Student: The surface this nanobody covers spans strands, helices and loops of the YchJ-like middle NTF2-like domain-containing protein from Fusobacterium, mixing aromatic and acidic side chains.

Target: MSNPKTALELMKARYEAYTKGNIEFIKNTHDPKTAKGIDWKEAEEWSKNSKWLGLEIVETIAGTQFDKEGIVEFKARYVDLISGEEVVHHERSYFVKKGRHWYYKGWLPIK

Starting binder: QVQLVESGGGLVQPGRSLRLSCAASGYTSRINIMAWYRQAPGKQRELVASINRPGLAQYADSVKGRFTISRDNGKNTVYLQMNSLKPEDTAVYYCNVNDDDYWGQGTQVTVSS

Structure prediction before any mutation:
Amino acid sequence: MSNPKTALELMKARYEAYTKGNIEFIKNTHDPKTAKGIDWKEAEEWSKNSKWLGLEIVETIAGTQFDKEGIVEFKARYVDLISGEEVVHHERSYFVKKGRHWYYKGWLPIK
Amino acid sequence: QVQLVESGGGLVQPGRSLRLSCAASGYTSRINIMAWYRQAPGKQRELVASINRPGLAQYADSVKGRFTISRDNGKNTVYLQMNSLKPEDTAVYYCNVNDDDYWGQGTQVTVSS
Repeated sequence: MSNPKTALELMKARYEAYTKGNIEFIKNTHDPKTAKGIDWKEAEEWSKNSKWLGLEIVETIAGTQFDKEGIVEFKARYVDLISGEEVVHHERSYFVKKGRHWYYKGWLPIK
Repeated sequence: QVQLVESGGGLVQPGRSLRLSCAASGYTSRINIMAWYRQAPGKQRELVASINRPGLAQYADSVKGRFTISRDNGKNTVYLQMNSLKPEDTAVYYCNVNDDDYWGQGTQVTVSS
């Protein structure tokens, strides 16, 4: 997806980017106000040291093409290639729309 | 599974500082999010600060500007620098990883004259 129109579409595109090591896409879709201090080399290592097994969407709240905010809760499964252990990354991600583009901003507590 | 050991709590006067540490051991390559929670007597446990693997930090409104969370991925350790402490910060502080239901004993912070 070249220009996600919803928070869900962006979240799926970011998952795909992680599976391919495309950290430039991850950087470009991160809200710059919350991107300060992020170690993008660590993000790249996480992406490349994982064998990604799939993505499960648990819930979406708002985040439609007509909204300015959205929440996507998901589970991403992978094998950590260093340890060999299967891991579930469970996140309740918060997205914001600025102009015509969606950005990842941070996460919220799991209920 | 990851083992968590909190330390650095104590009794301090208002306006002073403390630095909490939480060392993770066991299978630490699975850690994405490290966090500090606190629980005062008779209150629910509340999130204080959290930090993800690349270093994005998030804070409760009550501690913004006073507390700083940081992590050392090489030592699998998360820190909470607590400046300008107030009596309202009195609580048992717990560290947590990946929002898991696993909780240790915590470390007591008491802010009192």

Tutor: Every structure and binding verdict here comes from prediction rather than measurement. Numbering is sequential along each chain, not an antibody scheme.

Student: The first candidate pairs S29E with L56Q. Binder Ser29, in CDR1, hydrogen-bonds to target Asp80; Leu56, in CDR2, rests against target Thr34, Ile38 and Trp107. What happens to affinity?

Tutor: It is predicted to fall. No reliable pose emerges. Charge repulsion at Asp80 or lost hydrophobic packing could be responsible.

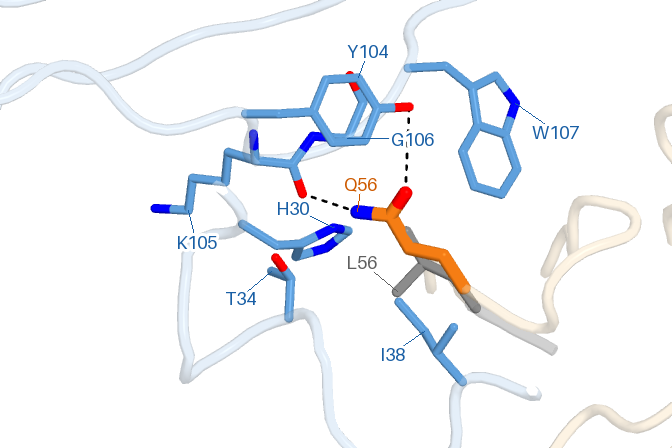
L56Q near target Thr34, Ile38 and Trp107, with the old side chain gray, the new orange and target residues blue. Here and below, any dashes link polar atoms that lie close in one sampled model; the description keeps to bonds found in a majority of the models.

Student: Binder Pro54, in CDR2, touches target Ala43 and shares a backbone hydrogen bond with Asp39. Is P54F a help, a hindrance or neither?

Tutor: A large predicted help, and the new baseline. Phe54 keeps that bond and lies against target Glu42, Ala43 and Trp46, probably covering more of this helix than proline can.

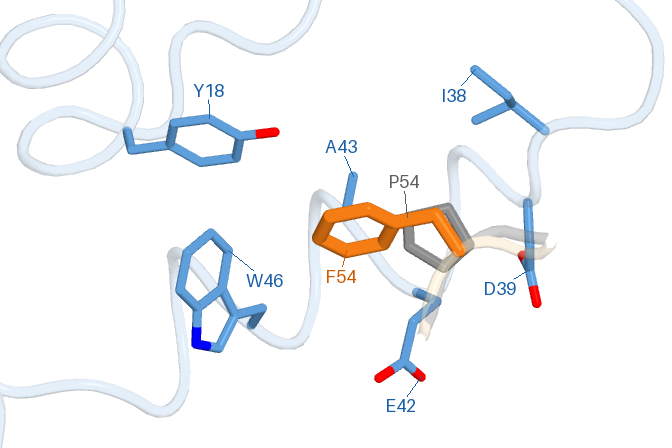
P54F beside target Asp39, Glu42, Ala43 and Trp46.

Student: Binder Asn32 hydrogen-bonds to target His89, and binder Gln58 to target Trp107's backbone. Does N32S with Q58E improve on the baseline?

Tutor: No, a large predicted step backward. There is no trustworthy pose, though serine may be too short, and glutamate lacks glutamine's hydrogen-bond donor.

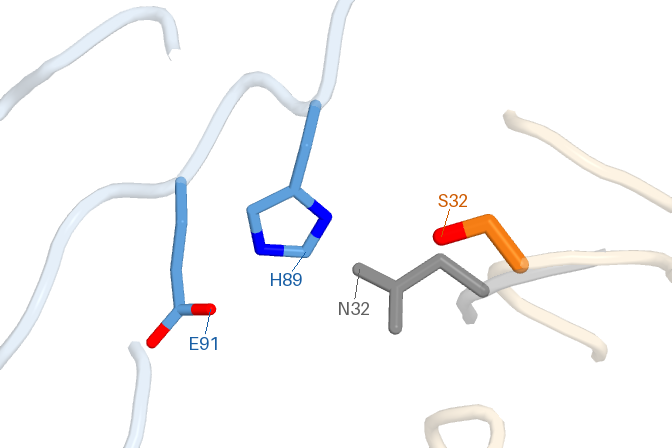
N32S near target His89 and Glu91.

Student: Binder Arg53 forms a salt bridge with target Glu42, leans on Trp46 and hydrogen-bonds to Tyr78. What is expected of R53T?

Tutor: Likely much impaired binding. Thr53 only grazes Glu42, apparently lacking the length and charge for arginine's three jobs.

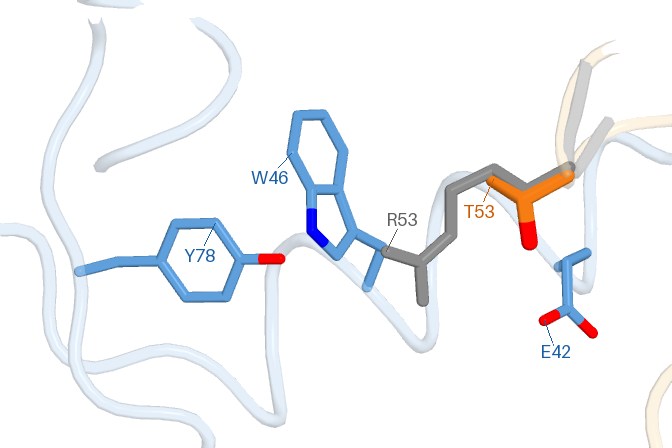
R53T with target Glu42, Trp46 and Tyr78.

Student: Verdict on R53H, replacing that same arginine?

Tutor: Predicted to be detrimental. His53 still meets target Trp46, but loses Glu42 and Tyr78, suggesting that packing alone is insufficient.

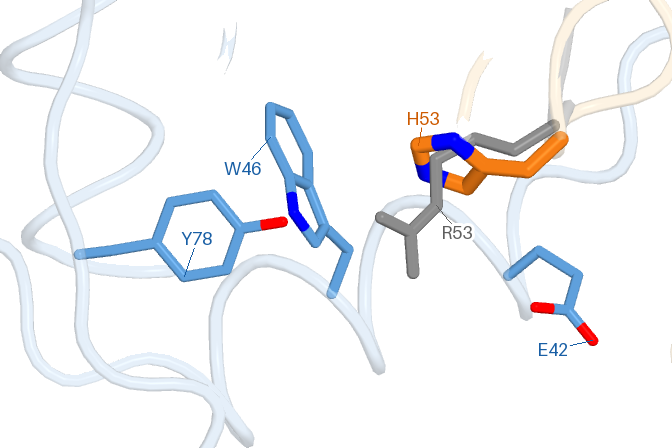
R53H with target Glu42, Trp46 and Tyr78.

Student: Consider S29N. In the baseline, binder Ser29 hydrogen-bonds to target Asp80, Ser83 and Glu85. Does the mutation raise, lower or preserve binding?

Tutor: It preserves predicted binding, and serine stays. Asn29 bonds to Ser83 and Glu85 and touches Asp80 and Val87, while binder Asn32 loses target His89. Another small, neutral polar residue seems acceptable.

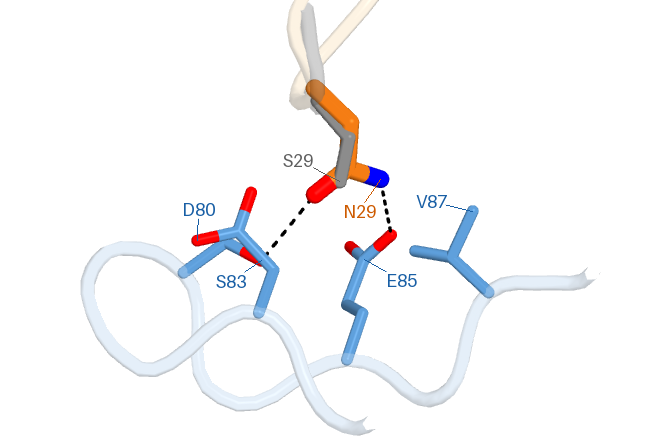
S29N among target Asp80, Ser83, Glu85 and Val87.

Student: Binder Ser50, in CDR2, sits against target Trp107. What does S50G do to affinity?

Tutor: It raises predicted affinity and joins the baseline. Gly50 hardly reaches Trp107, but binder Leu56 gains a backbone hydrogen bond to it and regains target Ile38. Removing the side chain may let the loop settle closer.

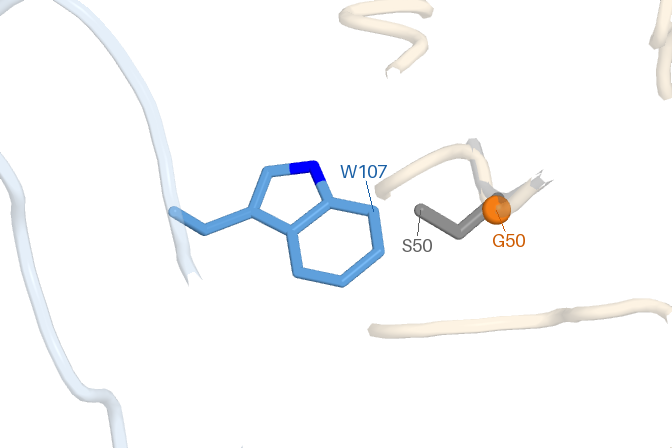
S50G beside target Trp107.

Student: Binder Arg30, in CDR1, now forms a salt bridge with target Glu42. Does R30N help or hinder?

Tutor: It hinders modelled binding. Asn30 touches target Val87 instead, which probably cannot repay the lost charge pairing.

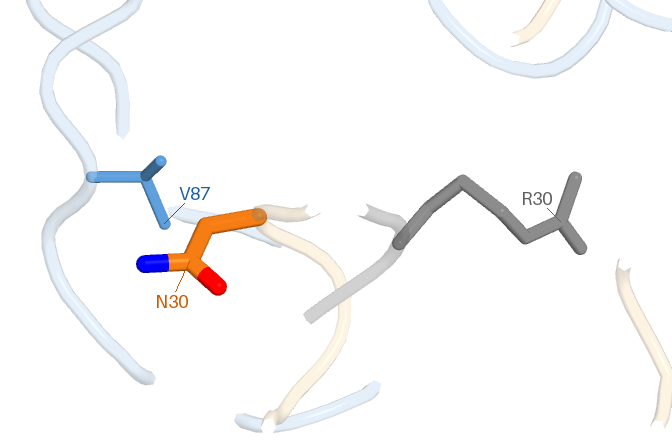
R30N near target Val87, with the old binder laid onto the new pose.

Student: Binder Ser29 has its three polar partners, and Leu56 contacts target Thr34, Ile38 and Trp107. Is S29I with L56I an improvement?

Tutor: No, it is predicted to be far worse. The pose shifts, Ile29 finds no stable partner, and Ile56 keeps only Ile38 and the backbone bond to Trp107. Lost hydrogen bonds and altered branching could both matter.

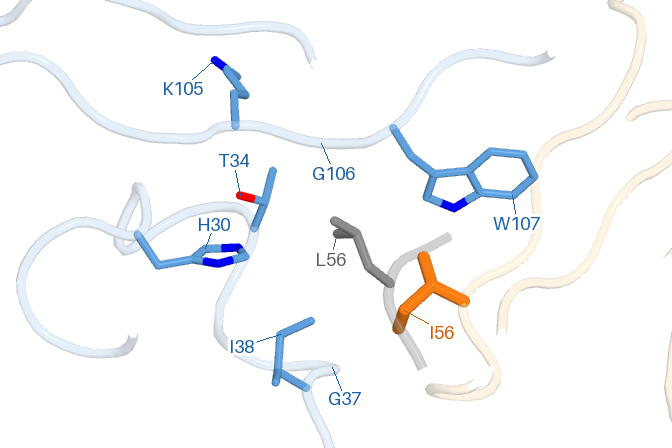
L56I near target Thr34, Ile38 and Trp107.

Student: Binder Phe54 covers target Glu42, Ala43 and Trp46. What is the expected outcome of F54R?

Tutor: Likely severely impaired. Arg54 retains Ala43, Trp46 and the Asp39 backbone bond, but makes no salt bridge with Glu42, and binder Arg53 loses Trp46. This spot seems to prefer a hydrophobic ring to another charge.

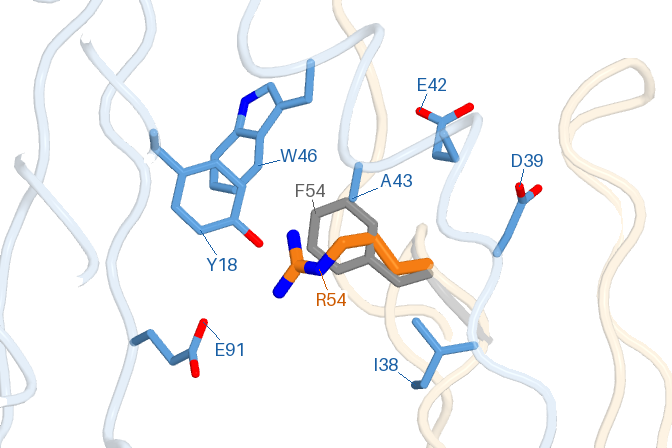
F54R beside target Asp39, Glu42, Ala43 and Trp46.

Student: Binder Arg30 pairs with target Glu42, while Leu56 nestles among target Thr34, Ile38 and Trp107. Verdict on R30K with L56Y?

Tutor: Strongly detrimental in the prediction. Lys30 keeps the salt bridge, and Tyr56 keeps leucine's partners while adding target Gly106, so the contacts don't explain the drop.

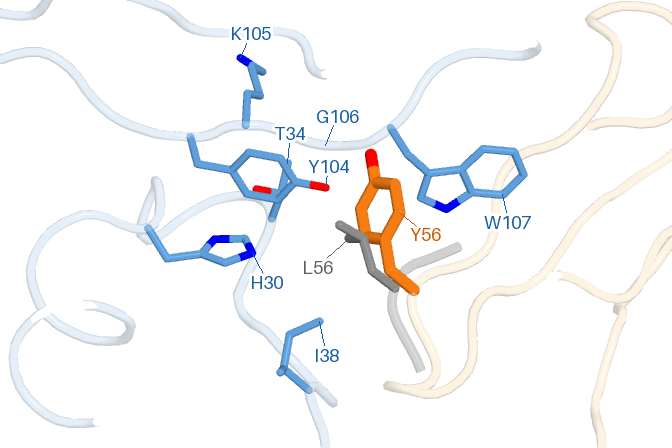
L56Y near target Thr34, Ile38, Gly106 and Trp107.

Student: Consider R30K alone, at that Glu42 salt bridge. Does binding change?

Tutor: Predicted binding holds steady, and the baseline keeps arginine. Lys30 maintains the bridge, so positive charge seems to be what counts. That points to L56Y in the previous candidate, perhaps because tyrosine is too bulky.

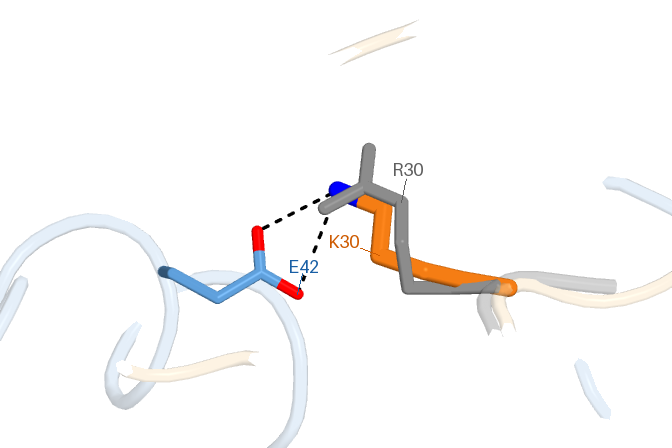
R30K beside target Glu42.

Student: Binder Phe54 lies against the target's Trp46 helix, and Leu56 against target Thr34, Ile38 and Trp107. What does F54Y with L56V do to affinity?

Tutor: It sharply lowers predicted affinity, leaving no dependable pose. The added hydroxyl or the shorter valine might fit poorly, but neither is isolated.

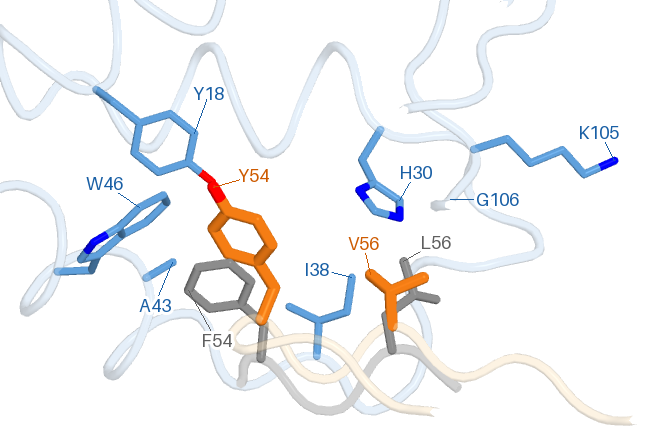
F54Y and L56V near target Ile38, Ala43, Trp46 and Gly106.

Student: Binder Ile33, in CDR1, rests on target Trp107, which Ile51 in CDR2 only brushes. Is I33K with I51V a help or a hindrance?

Tutor: A predicted help, so both enter the baseline. Their Trp107 contacts look much the same, but binder Ser29 gains packing against target Asp80, and binder Asn32 bonds to target Tyr78. CDR1 may be subtly reseated, though neither mutation can take sole credit.

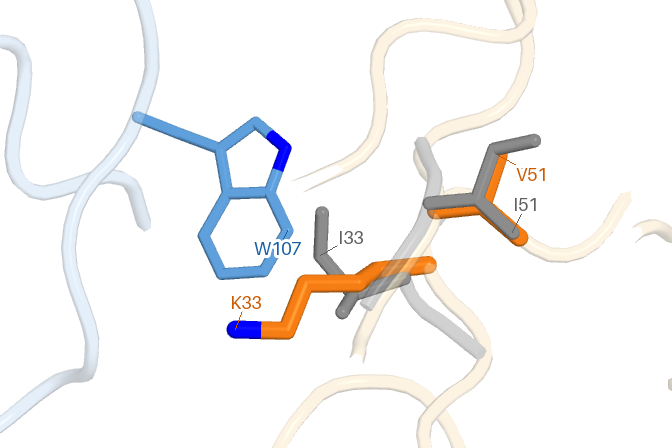
I33K and I51V beside target Trp107.

Student: Binder Asn32 now bonds to target Tyr78 and touches His89. Does N32P improve on the baseline?

Tutor: No, a major predicted setback. Pro32 scarcely meets His89, and binder Ser29 loses its hydrogen bonds to the target. Proline cannot replace the amide and may distort CDR1.

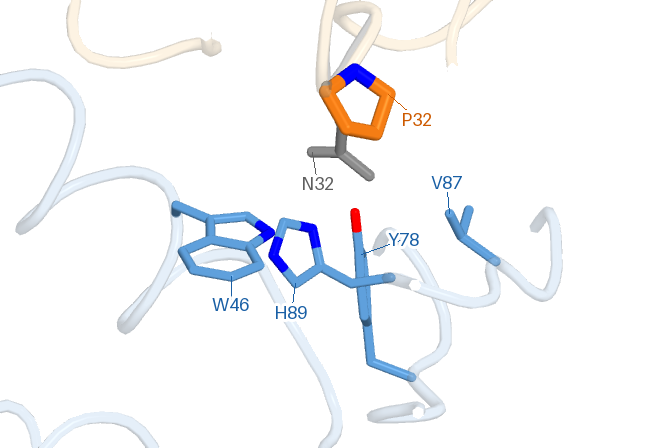
N32P among target Trp46, Tyr78, Val87 and His89.

Student: Binder Gln58 lies against target Trp107 and bonds to its backbone. What should I expect from Q58M?

Tutor: Likely comparable binding, so glutamine stays. Met58 gives up the bond but contacts target Trp107 and Pro109, plausibly an even trade.

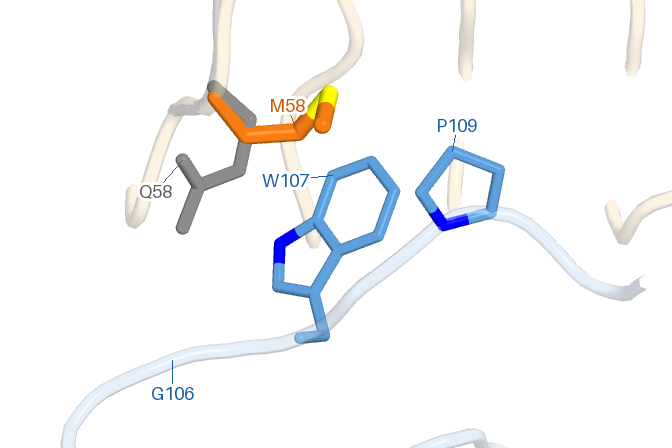
Q58M near target Gly106, Trp107 and Pro109.

Student: Binder Asp99, in CDR3, touches target Ile110. Verdict on D99Y?

Tutor: Detrimental to computed binding. Tyr99 keeps Ile110 and adds a hydrogen bond to target Leu108's backbone, so the contacts leave the decline unexplained.

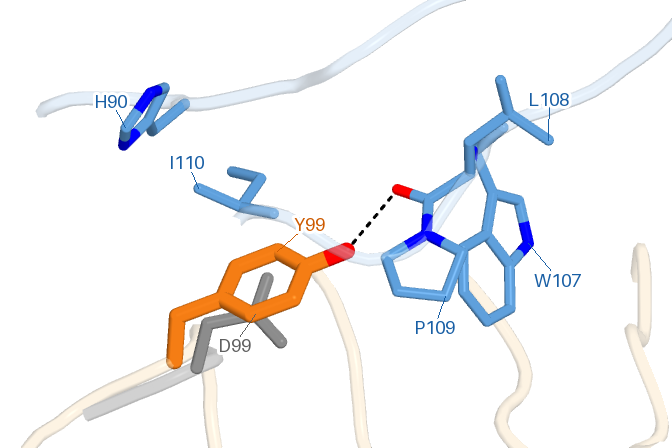
D99Y near target Leu108, Pro109 and Ile110.

Student: Consider S29K with R53G. Binder Ser29 engages target Asp80, Ser83 and Glu85; binder Arg53 engages target Glu42, Trp46 and Tyr78. Does binding rise, fall or hold?

Tutor: It is predicted to fall steeply, with no credible pose. Lysine may crowd serine's niche, and glycine offers nothing in place of arginine's side chain.

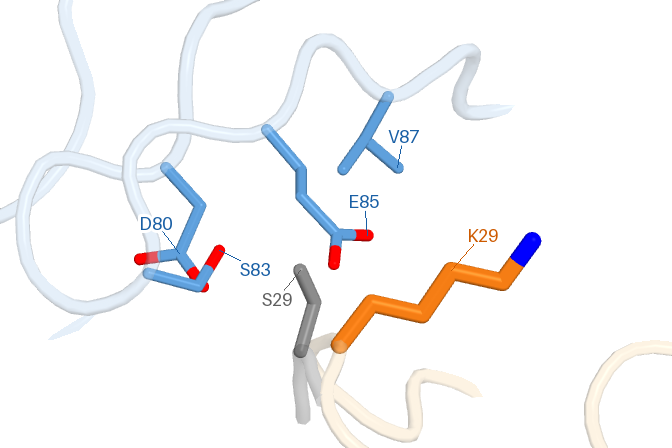
S29K among target Asp80, Ser83, Glu85 and Val87.

Student: Which candidate is best overall?

Tutor: The one carrying P54F, S50G, I33K and I51V. It is predicted to bind far better than the start, with a confidently modelled interface.

Final binder: QVQLVESGGGLVQPGRSLRLSCAASGYTSRINKMAWYRQAPGKQRELVAGVNRFGLAQYADSVKGRFTISRDNGKNTVYLQMNSLKPEDTAVYYCNVNDDDYWGQGTQVTVSS

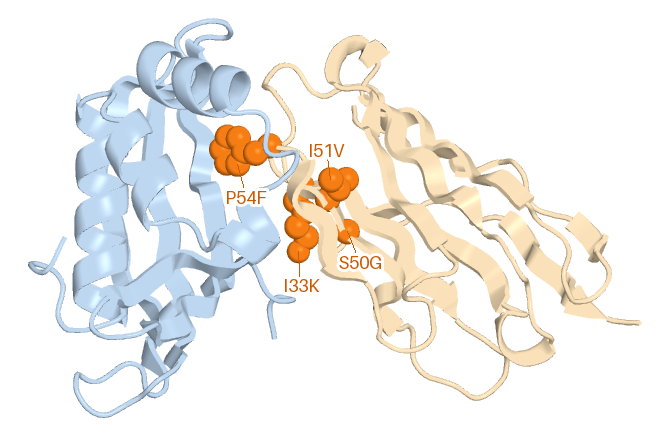
The final complex, target pale blue and binder pale orange, with side chains that differ from the start as orange spheres.

Student: So what does this target want from a binder?

Tutor: The predictions favor an interface carried by CDR1 and CDR2. Against the target's Glu42 and Trp46 helix, they favor binder Phe54, Arg53 and a positive charge at 30. Around target Trp107, they favor binder Leu56, glycine at 50, glutamine or methionine at 58, and Lys33 together with Val51. Binder position 29 suits a small, neutral hydrogen bonder facing target Asp80, Ser83 and Glu85, while binder Asn32 suits target Tyr78 and His89.

On the binder, they argue against shortening Arg53, neutralizing position 30, or placing arginine at 54, proline at 32, or tyrosine at 99 and probably 56. Extra contacts alone do not ensure better predicted binding.